User: The target is a DUF2247 family protein from Actinopolyspora: MKEFQVLRSLGLASWAALRYGLEENWVSFEDVSTYAADVLAEEREDADDRAVRLAVYDFEGKEESLDLCSQLEKMKNENECPGKILKKWILAKLIAIDRNWGDPEEKASELDVNYAMLGYQEEMLLDHQERVNFHSSCNTYGTGHYNEVILSVDMASPLDEARRLINELSEELSVRRDC

The starting antibody Fv, numbered sequentially along each chain, is: VH: QVQLVQSGAEVKKPGSSVKVSCKASGGFIVVLDSSWVRQAPGQGLEWMGWIDNFEGKINYAQKFQGRVIITADESSNTAYMELNSLKSEDTAVYYCAKDEELYDDDSGYEALHHLTIWGQGTMVTVSS VL: DIVLTQTPLSLPVSLGDQASISCRSSQSVLNSNGKNSLHWYLQKPGQSPKLLIYKVSERFSGVPDRFSGSGSGTDFTLKISRVEAEDLGVYFCSQGLSGPQTTFGAGTKLELK

Backbone model:
């Protein structure tokens, strides 16, 4: 299952999460169109033209789809906290590996790759105060030493750690809370 | 911590069906494996089946194969167990429980299943 | 199928006593990594079962240290060093060697003399 589909199934998809996924090349235009269609199905009277355009592929490339998603994010006044958006994507990526990949050794190998990438996302996308807030609110992932810890952990630890992180993030994100 | 809240008690006639719900709160049903266990009055615990709510994989106890249907609904964050062709011996409390996998640091990726969190139980009485 | 035999089926005690409950498996519950898939649950009167001990000897979150589990092969024991009133109820052992399938013992009722 693709990661954005996981966010949708958890009820965690949002224009902010979709925009972030577009910037990172984690989503397809099909993901954009599908989410737009979901939103339109919920909005019976006041269909936003921008959502209609995304739903029917009426845009040219990544830049225009990003611009439309950003406008819809602002119109909806969604939570713009980068740390929460990142936690949503971490959860989705961990679930996708834990539940969709092959044998445990393949899962452990893919976790190593994703933990390294997610550590770079934290460092590159969050400013100092955002990282402090992120670490203080995410007691399972929010260490600044993530890449170094993952690289030193043997094969048996990554699967249980991923499951523990999934449980911690699920508990946090299933209970509405601003950053 | 996730909590599992089950539907209320039911009284059924022989030959009918029952569908017990198990709603997750403080977590997402789609990331839980769920087991269903029943307990007849004054009796022990009897495992009925399991679902991987993410992939919809199912394993039923042989005794219940063909009579039990376990499902989950992502949108309502709820798992269901349906038992068909009810008999008086199906009178029991029905539990849902979180089935948790543990690979252990030194176990080399063999999962151990255990039931960590249980719903409050649903009494199903089958009488004519 | 693996059969779990618990002894005794009823265990009368006084508060403050030591208690010991046995669970014997009809065949090994050892997985390919040398870990025993043997767990203990407590069901207090009127309540749902609660996980007490998993993987033979690991206490679940919030379980007091007066509870301990031990054993290997096919013979397993749950011990309570000093029985308290909140410990009364029915104790079940279980195994889950082959994936999600779970087998329970018949239970041991811990009750006041």
């Amino acid at each position: 299952m693709k990661e954005f589909q996981v966010l949708r199934s958890l009820g965690l998809a949002s224009w902010a999460a979709l925009r972030y996924g577009l910037e990172e090349n984690w989503v397809s235009f099909e993901d954009v169109s599908t989410y737009a269609a979901d939103v339109l199905a919920e909005e019976r009277e006041d269909a936003d033209d921008r959502a209609v355009r995304l739903a029917v592929y009426d845009f040219e490339g990544k830049e225009e789809s990003l611009d439309l998603c950003s406008q819809l994010e602002k119109m909806k006044n969604e939570n713009e906290c980068p740390g929460k958006i990142l936690k949503k994507w971490i959860l989705a990526k961990l679930i996708a590996i834990d539940r969709n990949w092959g044998d445990p050794e393949e899962k452990a190998s893919e976790l190593d790759v994703n933990y390294a990438m997610l550590g770079y996302q934290e460092e590159m996308l969050l400013d100092h105060q955002e990282r402090v807030n992120f670490h203080s609110s995410c007691n399972t992932y929010g260490t600044g030493h993530y890449n170094e810890v993952i690289l030193s952990v043997d094969m048996a630890s990554p699967l249980d750690e991923a499951r523990r992180l999934i449980n911690e993030l699920s508990e946090e994100l299933s209970v509405r809370r601003d950053c | 911590q996730v909590q599992l809240v089950q539907s209320g008690a039911e009284v059924k006639k022989p030959g009918s069906s029952v569908k017990v719900s198990c709603k997750a709160s403080g977590g997402f049903i789609v990331v839980l494996d769920s087991s269903w266990v029943r307990q007849a009055p004054g009796q022990g615990l009897e495992w009925m089946g399991w679902i991987d709510n993410f992939e919809g994989k199912i394993n039923y106890a042989q005794k219940f194969q063909g009579r039990v249907i376990i499902t989950a609904d992502e949108s309502s964050n709820t798992a269901y167990m349906e038992l068909n062709s009810l008999k008086s011996e199906d009178t029991a409390v029905y539990y849902c429980a979180k089935d948790e996998e543990l690979y252990d640091d030194d176990s080399g990726y063999e999962a151990l299943h255990h039931l960590t969190i249980w719903g409050q139980g649903t009494m199903v009485t089958v009488s004519s | 199928d693996i059969v779990l035999t618990q002894t005794p089926l009823s265990l009368p005690v006084s508060l403050g006593d030591q208690a010991s409950i046995s669970c014997r498996s009809s065949q090994s519950v050892l997985n390919s990594n040398g870990k025993n898939s043997l767990h203990w649950y407590l069901q207090k009167p009127g309540q749902s079962p609660k996980l007490l001990i998993y993987k033979v000897s690991e206490r679940f979150s919030g379980v007091p240290d007066r509870f301990s589990g031990s054993g290997s092969g096919t013979d397993f024991t749950l011990k309570i060093s000093r029985v308290e009133a909140e410990d009364l109820g029915v104790y079940f052992c279980s195994q889950g060697l082959s994936g999600p399938q779970t087998t329970f013992g018949a239970g041991t009722k811990l009750e006041l003399k």

All structures, gains, losses and ties here are computed rather than measured.

What happens with heavy-chain G26H and Y109M?

Expert: G26 in CDR-H1 grazes target S170, E171 and S174, while Y109 in CDR-H3 rests against target P104, E105, A108 and L159. Predicted affinity is much lower, and no reliable pose emerges. Crowding at 26 or losing the ring at 109 could be responsible. The starting design remains the template.

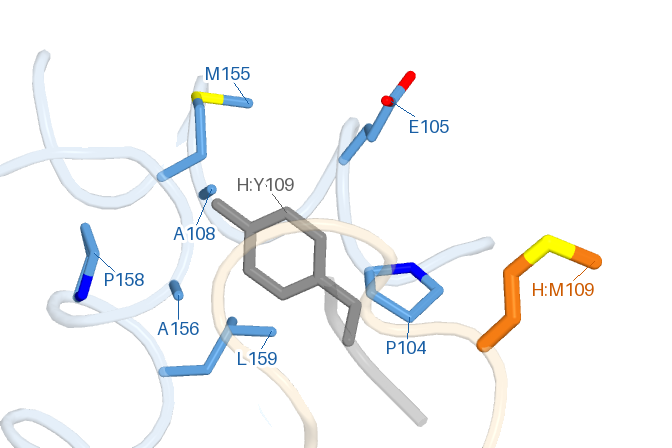
Heavy-chain Y109M, with the old side chain gray, the new one orange, and target residues including P104, E105 and L159 blue. Throughout, dashed lines are the polar contacts of just the one model drawn; a bond that most other predictions lack is treated as absent in the text.

User: What about heavy-chain F28L and Y103M?

Expert: F28 nestles among target L10, L12, S170, L173 and S174. Y103 touches target P104 and L159 and has a backbone hydrogen bond with D160. This is a far poorer predicted binder, with no dependable placement. Leucine may fill the largely hydrophobic site less well than phenylalanine, though Y103M could also contribute.

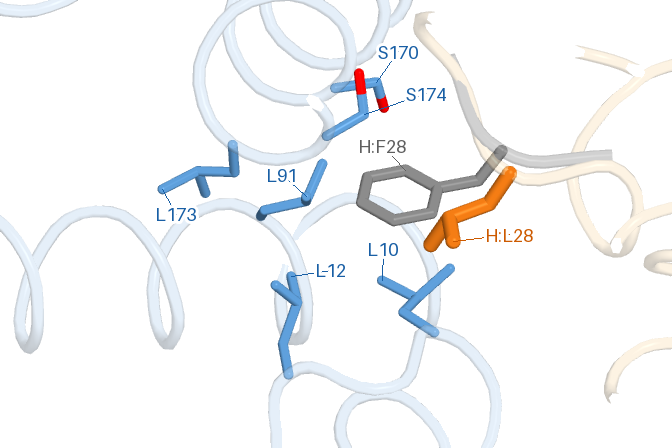
Heavy-chain F28L beside target L10, L12 and L173.

User: And heavy-chain F28L with E100Q?

Expert: F28 occupies that leucine-rich site, and E100 hydrogen-bonds to target N167. The pair is expected to hurt badly, and its contacts are uncertain. Suspicion falls on the shared F28L, although neither design isolates it.

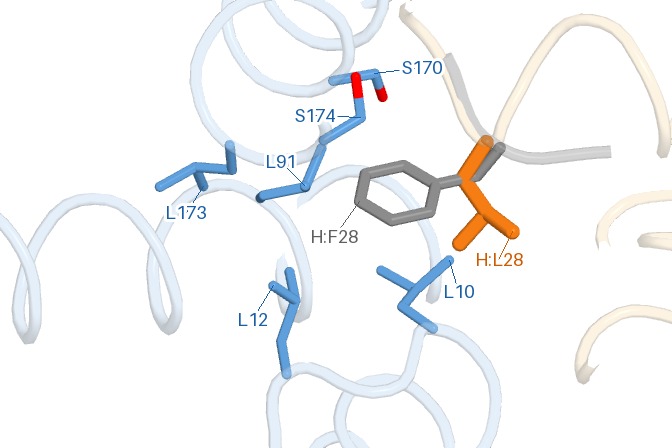
Heavy-chain F28L with target L10, L91 and S174.

User: How do heavy-chain F28K and K98I fare?

Expert: F28 lies against the target leucines, whereas K98 only brushes target N167. The design is predicted to bind far more weakly and has no convincing pose. Burying a charged lysine among leucines is probably costly.

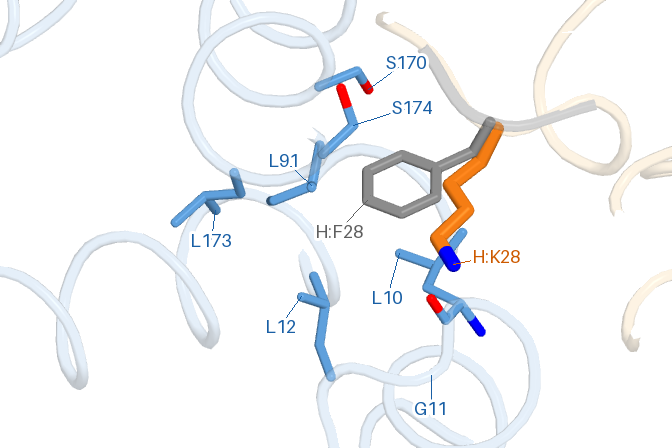
Heavy-chain F28K near target L10, L12 and L173.

User: What do heavy-chain D52H and D104V do?

Expert: D52 in CDR-H2 forms a salt bridge with target R99, and D104 has a backbone hydrogen bond with target D160. The result is far inferior by the score, with no trustworthy geometry. Removing a negative partner for R99 is one plausible cause.

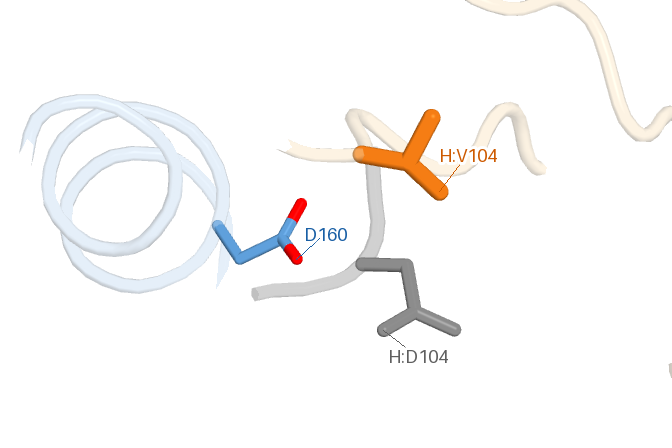
Heavy-chain D104V beside target D160.

User: What about heavy-chain N53P and F54L?

Expert: N53 has no stable target contact, while F54 touches target M1, V6, I95, R99 and N100. Predicted affinity is higher, so both mutations enter the template.

P53 also lacks a stable contact, and L54 keeps M1 and R99. The pose shifts, bringing heavy-chain framework E74 against target L10 and G11. Heavy-chain E100, E101 and Y103 lose their polar links to target N167, R163 and D160, respectively. Proline may stiffen CDR-H2, or leucine may let the antibody settle differently, but their effects cannot be separated.

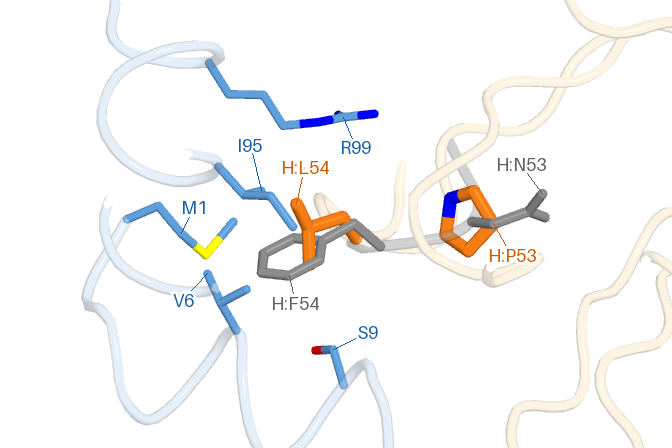
Heavy-chain F54L and N53P with target M1, V6 and R99.

User: How about heavy-chain F28Y and L54I?

Expert: F28 still sits among the target leucines, and L54 meets target M1 and R99. This design is a much poorer predicted binder than the template and cannot be placed reliably. The site may not accommodate tyrosine's hydroxyl, or isoleucine's branching may disturb CDR-H2.

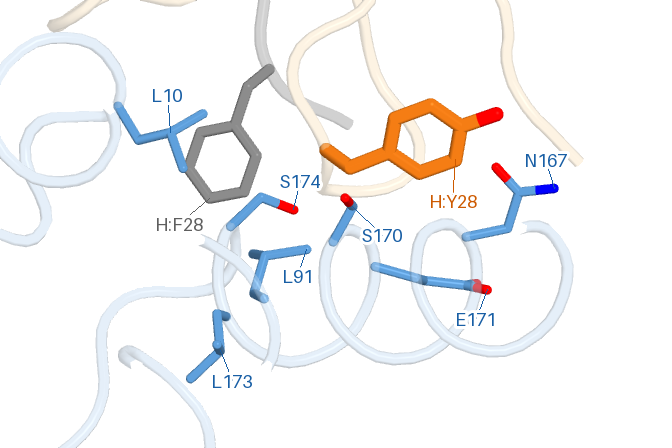
Heavy-chain F28Y near target L10, S170 and L173.

User: What follows from heavy-chain D105P and Y109F?

Expert: D105 lies near the like-charged target D160, and Y109 now leans on target W101. The design is predicted to bind more weakly. In a shifted pose, P105 grazes target M155 and A156, while F109 contacts target R163 and D160, with a backbone hydrogen bond to the latter. Heavy-chain E74 loses target G11. The rearrangement may cost more than relieving the repulsion gains.

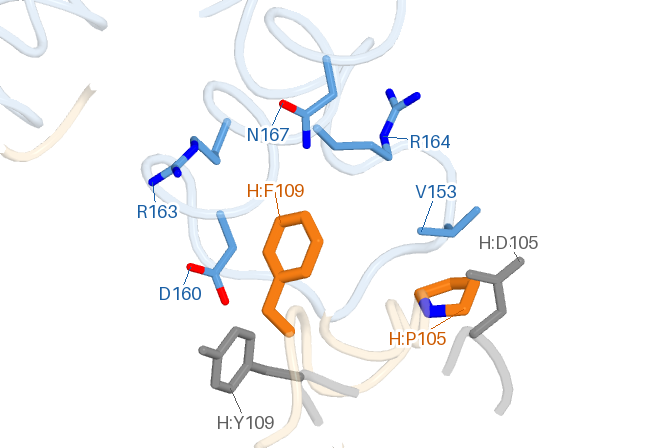
Heavy-chain Y109F and D105P with target D160 and R163.

User: And heavy-chain G26W with G108Y?

Expert: G26 lightly touches target E171 and S174, and G108 skims target D103 and P104. Predicted affinity is far lower, with no credible pose. Large rings may not fit here, or the loops may need glycine's flexibility.

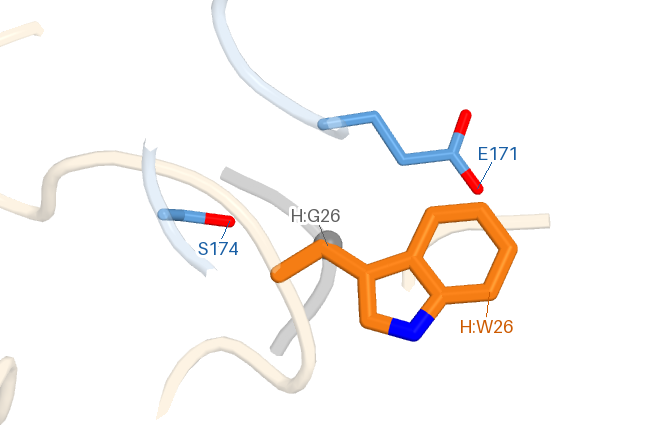
Heavy-chain G26W beside target E171 and S174.

User: What happens with heavy-chain V30Y and Y103G?

Expert: V30 presses on target L10, and Y103 now lies against target R163. Together the mutations are expected to hurt greatly, and the new contacts are unresolved. Tyrosine may crowd L10, while glycine removes a packing surface and could loosen CDR-H3.

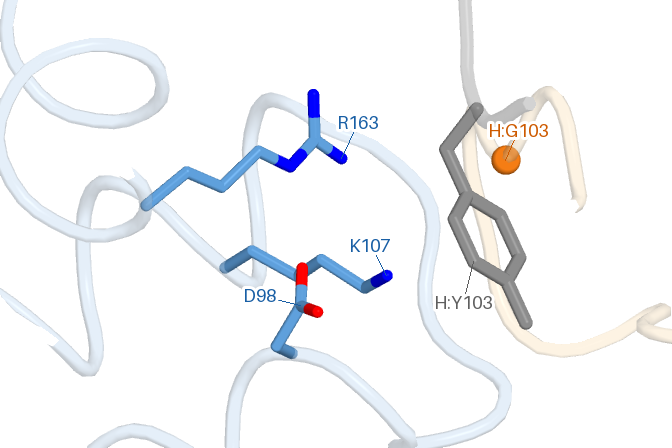
Heavy-chain Y103G with target D98, K107 and R163.

User: How do heavy-chain V31I and D106S fare?

Expert: V31 contacts target L10 and I95 and has a backbone hydrogen bond with R99. D106 has no persistent target partner. The design is predicted to bind more tightly and becomes the template. I31 keeps the same contacts, and S106 gains none. An extra methyl group may fill the hydrophobic patch better, though removing the charge at 106 could also help.

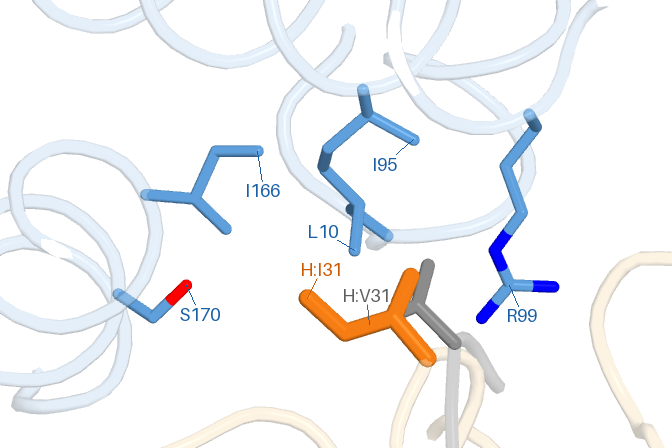
Heavy-chain V31I near target L10, I95 and R99.

User: What about heavy-chain F28I and light-chain T102H?

Expert: F28 retains its site around target L10, L12 and L173, while T102 in CDR-L3 makes no lasting target contact. This design is far inferior by the score and lacks a reliable pose. Isoleucine probably cannot replace the flat ring, although an indirect light-chain effect is possible.

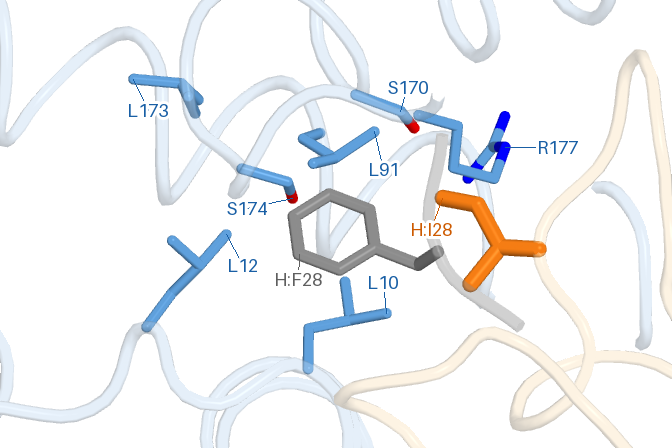
Heavy-chain F28I among target L10, L12 and L173.

User: And heavy-chain E55L with E100S?

Expert: E55 brushes target M1 and R99, and E100 no longer has a stable partner. Predicted affinity is about the same, so the template stays. L55 makes the same glancing contacts and S100 remains unengaged, suggesting that neither side chain contributes much.

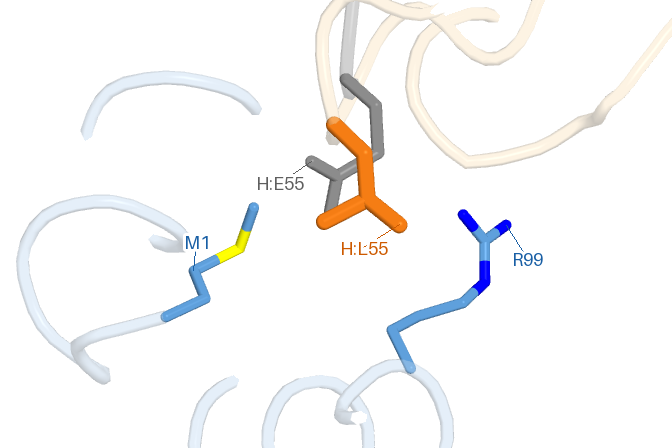
Heavy-chain E55L beside target M1 and R99.

User: What do heavy-chain I31P and D33G do?

Expert: I31 touches target L10 and I95 and has the backbone bond with R99, which also forms a salt bridge with heavy-chain D33. The design is predicted to bind much more weakly. P31 preserves its contacts, but G33 loses the bridge. Heavy-chain V30 and L54 pick up target S9 and V6, and heavy-chain E55 now pairs with R99, yet these gains do not compensate. Losing D33 is the likeliest cause, though proline may also strain the loop.

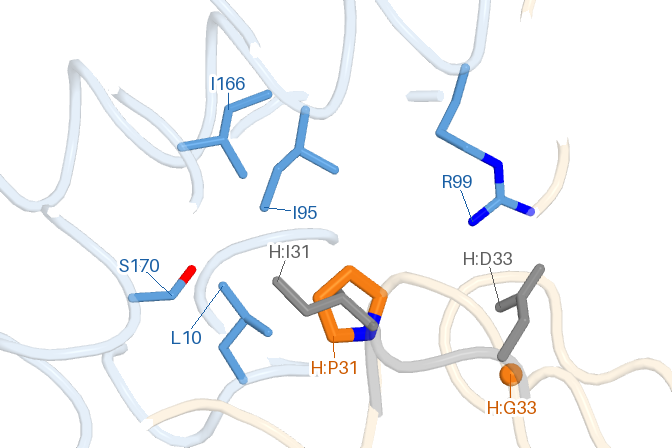
Heavy-chain I31P and D33G with target L10, I95 and R99.

User: How about heavy-chain G26Y and Y109W?

Expert: G26 skims target S170, E171 and S174, and Y109 in this template only grazes target G102, P104, K107 and R163. The result is a far poorer predicted binder. Y26 rests on E171, W109 has no stable contact, and heavy-chain Y103 gains target K107. Heavy-chain I31 loses target L10, so bulk at 26 may pry CDR-H1 from its hydrophobic patch.

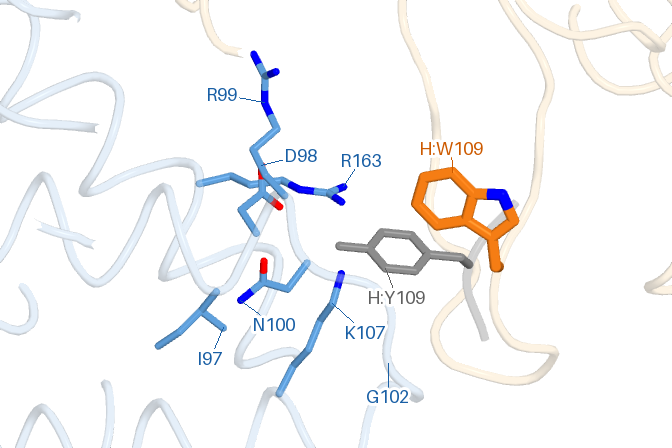
Heavy-chain Y109W with target G102, K107 and R163.

User: What happens with heavy-chain D105S and G108S?

Expert: Both residues lightly touch target P104. Predicted affinity is essentially unchanged, and the template is kept. S105 brushes target A156 and S108 still skims P104, so small residues seem tolerated at this edge.

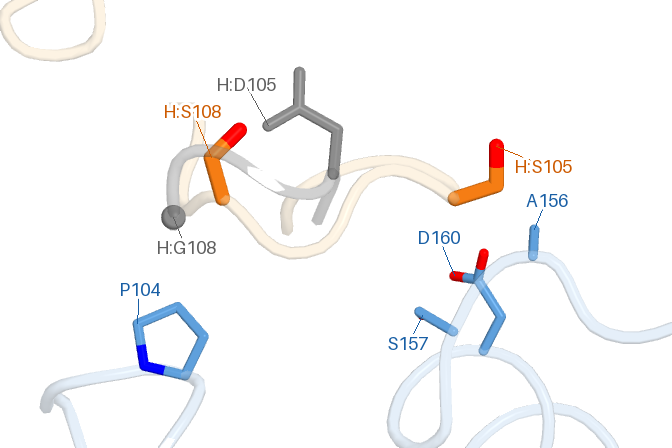
Heavy-chain D105S and G108S near target P104 and A156.

User: Which design is best overall, and what does this target want?

Expert: The best carries heavy-chain V31I, N53P, F54L and D106S. Its predicted affinity is far higher than the starting design's, and its interface is modelled with moderate confidence. Its sequence is: VH: QVQLVQSGAEVKKPGSSVKVSCKASGGFIVILDSSWVRQAPGQGLEWMGWIDPLEGKINYAQKFQGRVIITADESSNTAYMELNSLKSEDTAVYYCAKDEELYDDSSGYEALHHLTIWGQGTMVTVSS VL: DIVLTQTPLSLPVSLGDQASISCRSSQSVLNSNGKNSLHWYLQKPGQSPKLLIYKVSERFSGVPDRFSGSGSGTDFTLKISRVEAEDLGVYFCSQGLSGPQTTFGAGTKLELK

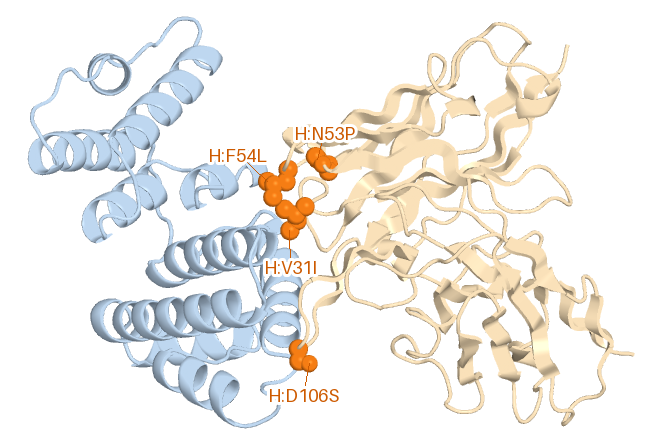
The whole final complex, with the target pale blue, the binder pale orange and the mutated side chains as orange spheres.

The predictions favor an interface carried by heavy-chain CDR-H1 and CDR-H2. They prefer phenylalanine at 28 against target L10, L12 and L173, with aliphatic residues at 30 and 31 covering target L10 and I95. Acidic heavy-chain D33 and D52 pair with target R99, and proline at 53 with leucine at 54 is favored as a combination. Heavy-chain Q1 and G27 add backbone hydrogen bonds with target E171 and S174.

The predictions argue against replacing heavy-chain F28, removing either aspartate, or putting large rings at 26, 30 or 108, while 55 and 100 appear more tolerant in the improved template. Because every design pairs two mutations, these preferences for individual positions remain inferences.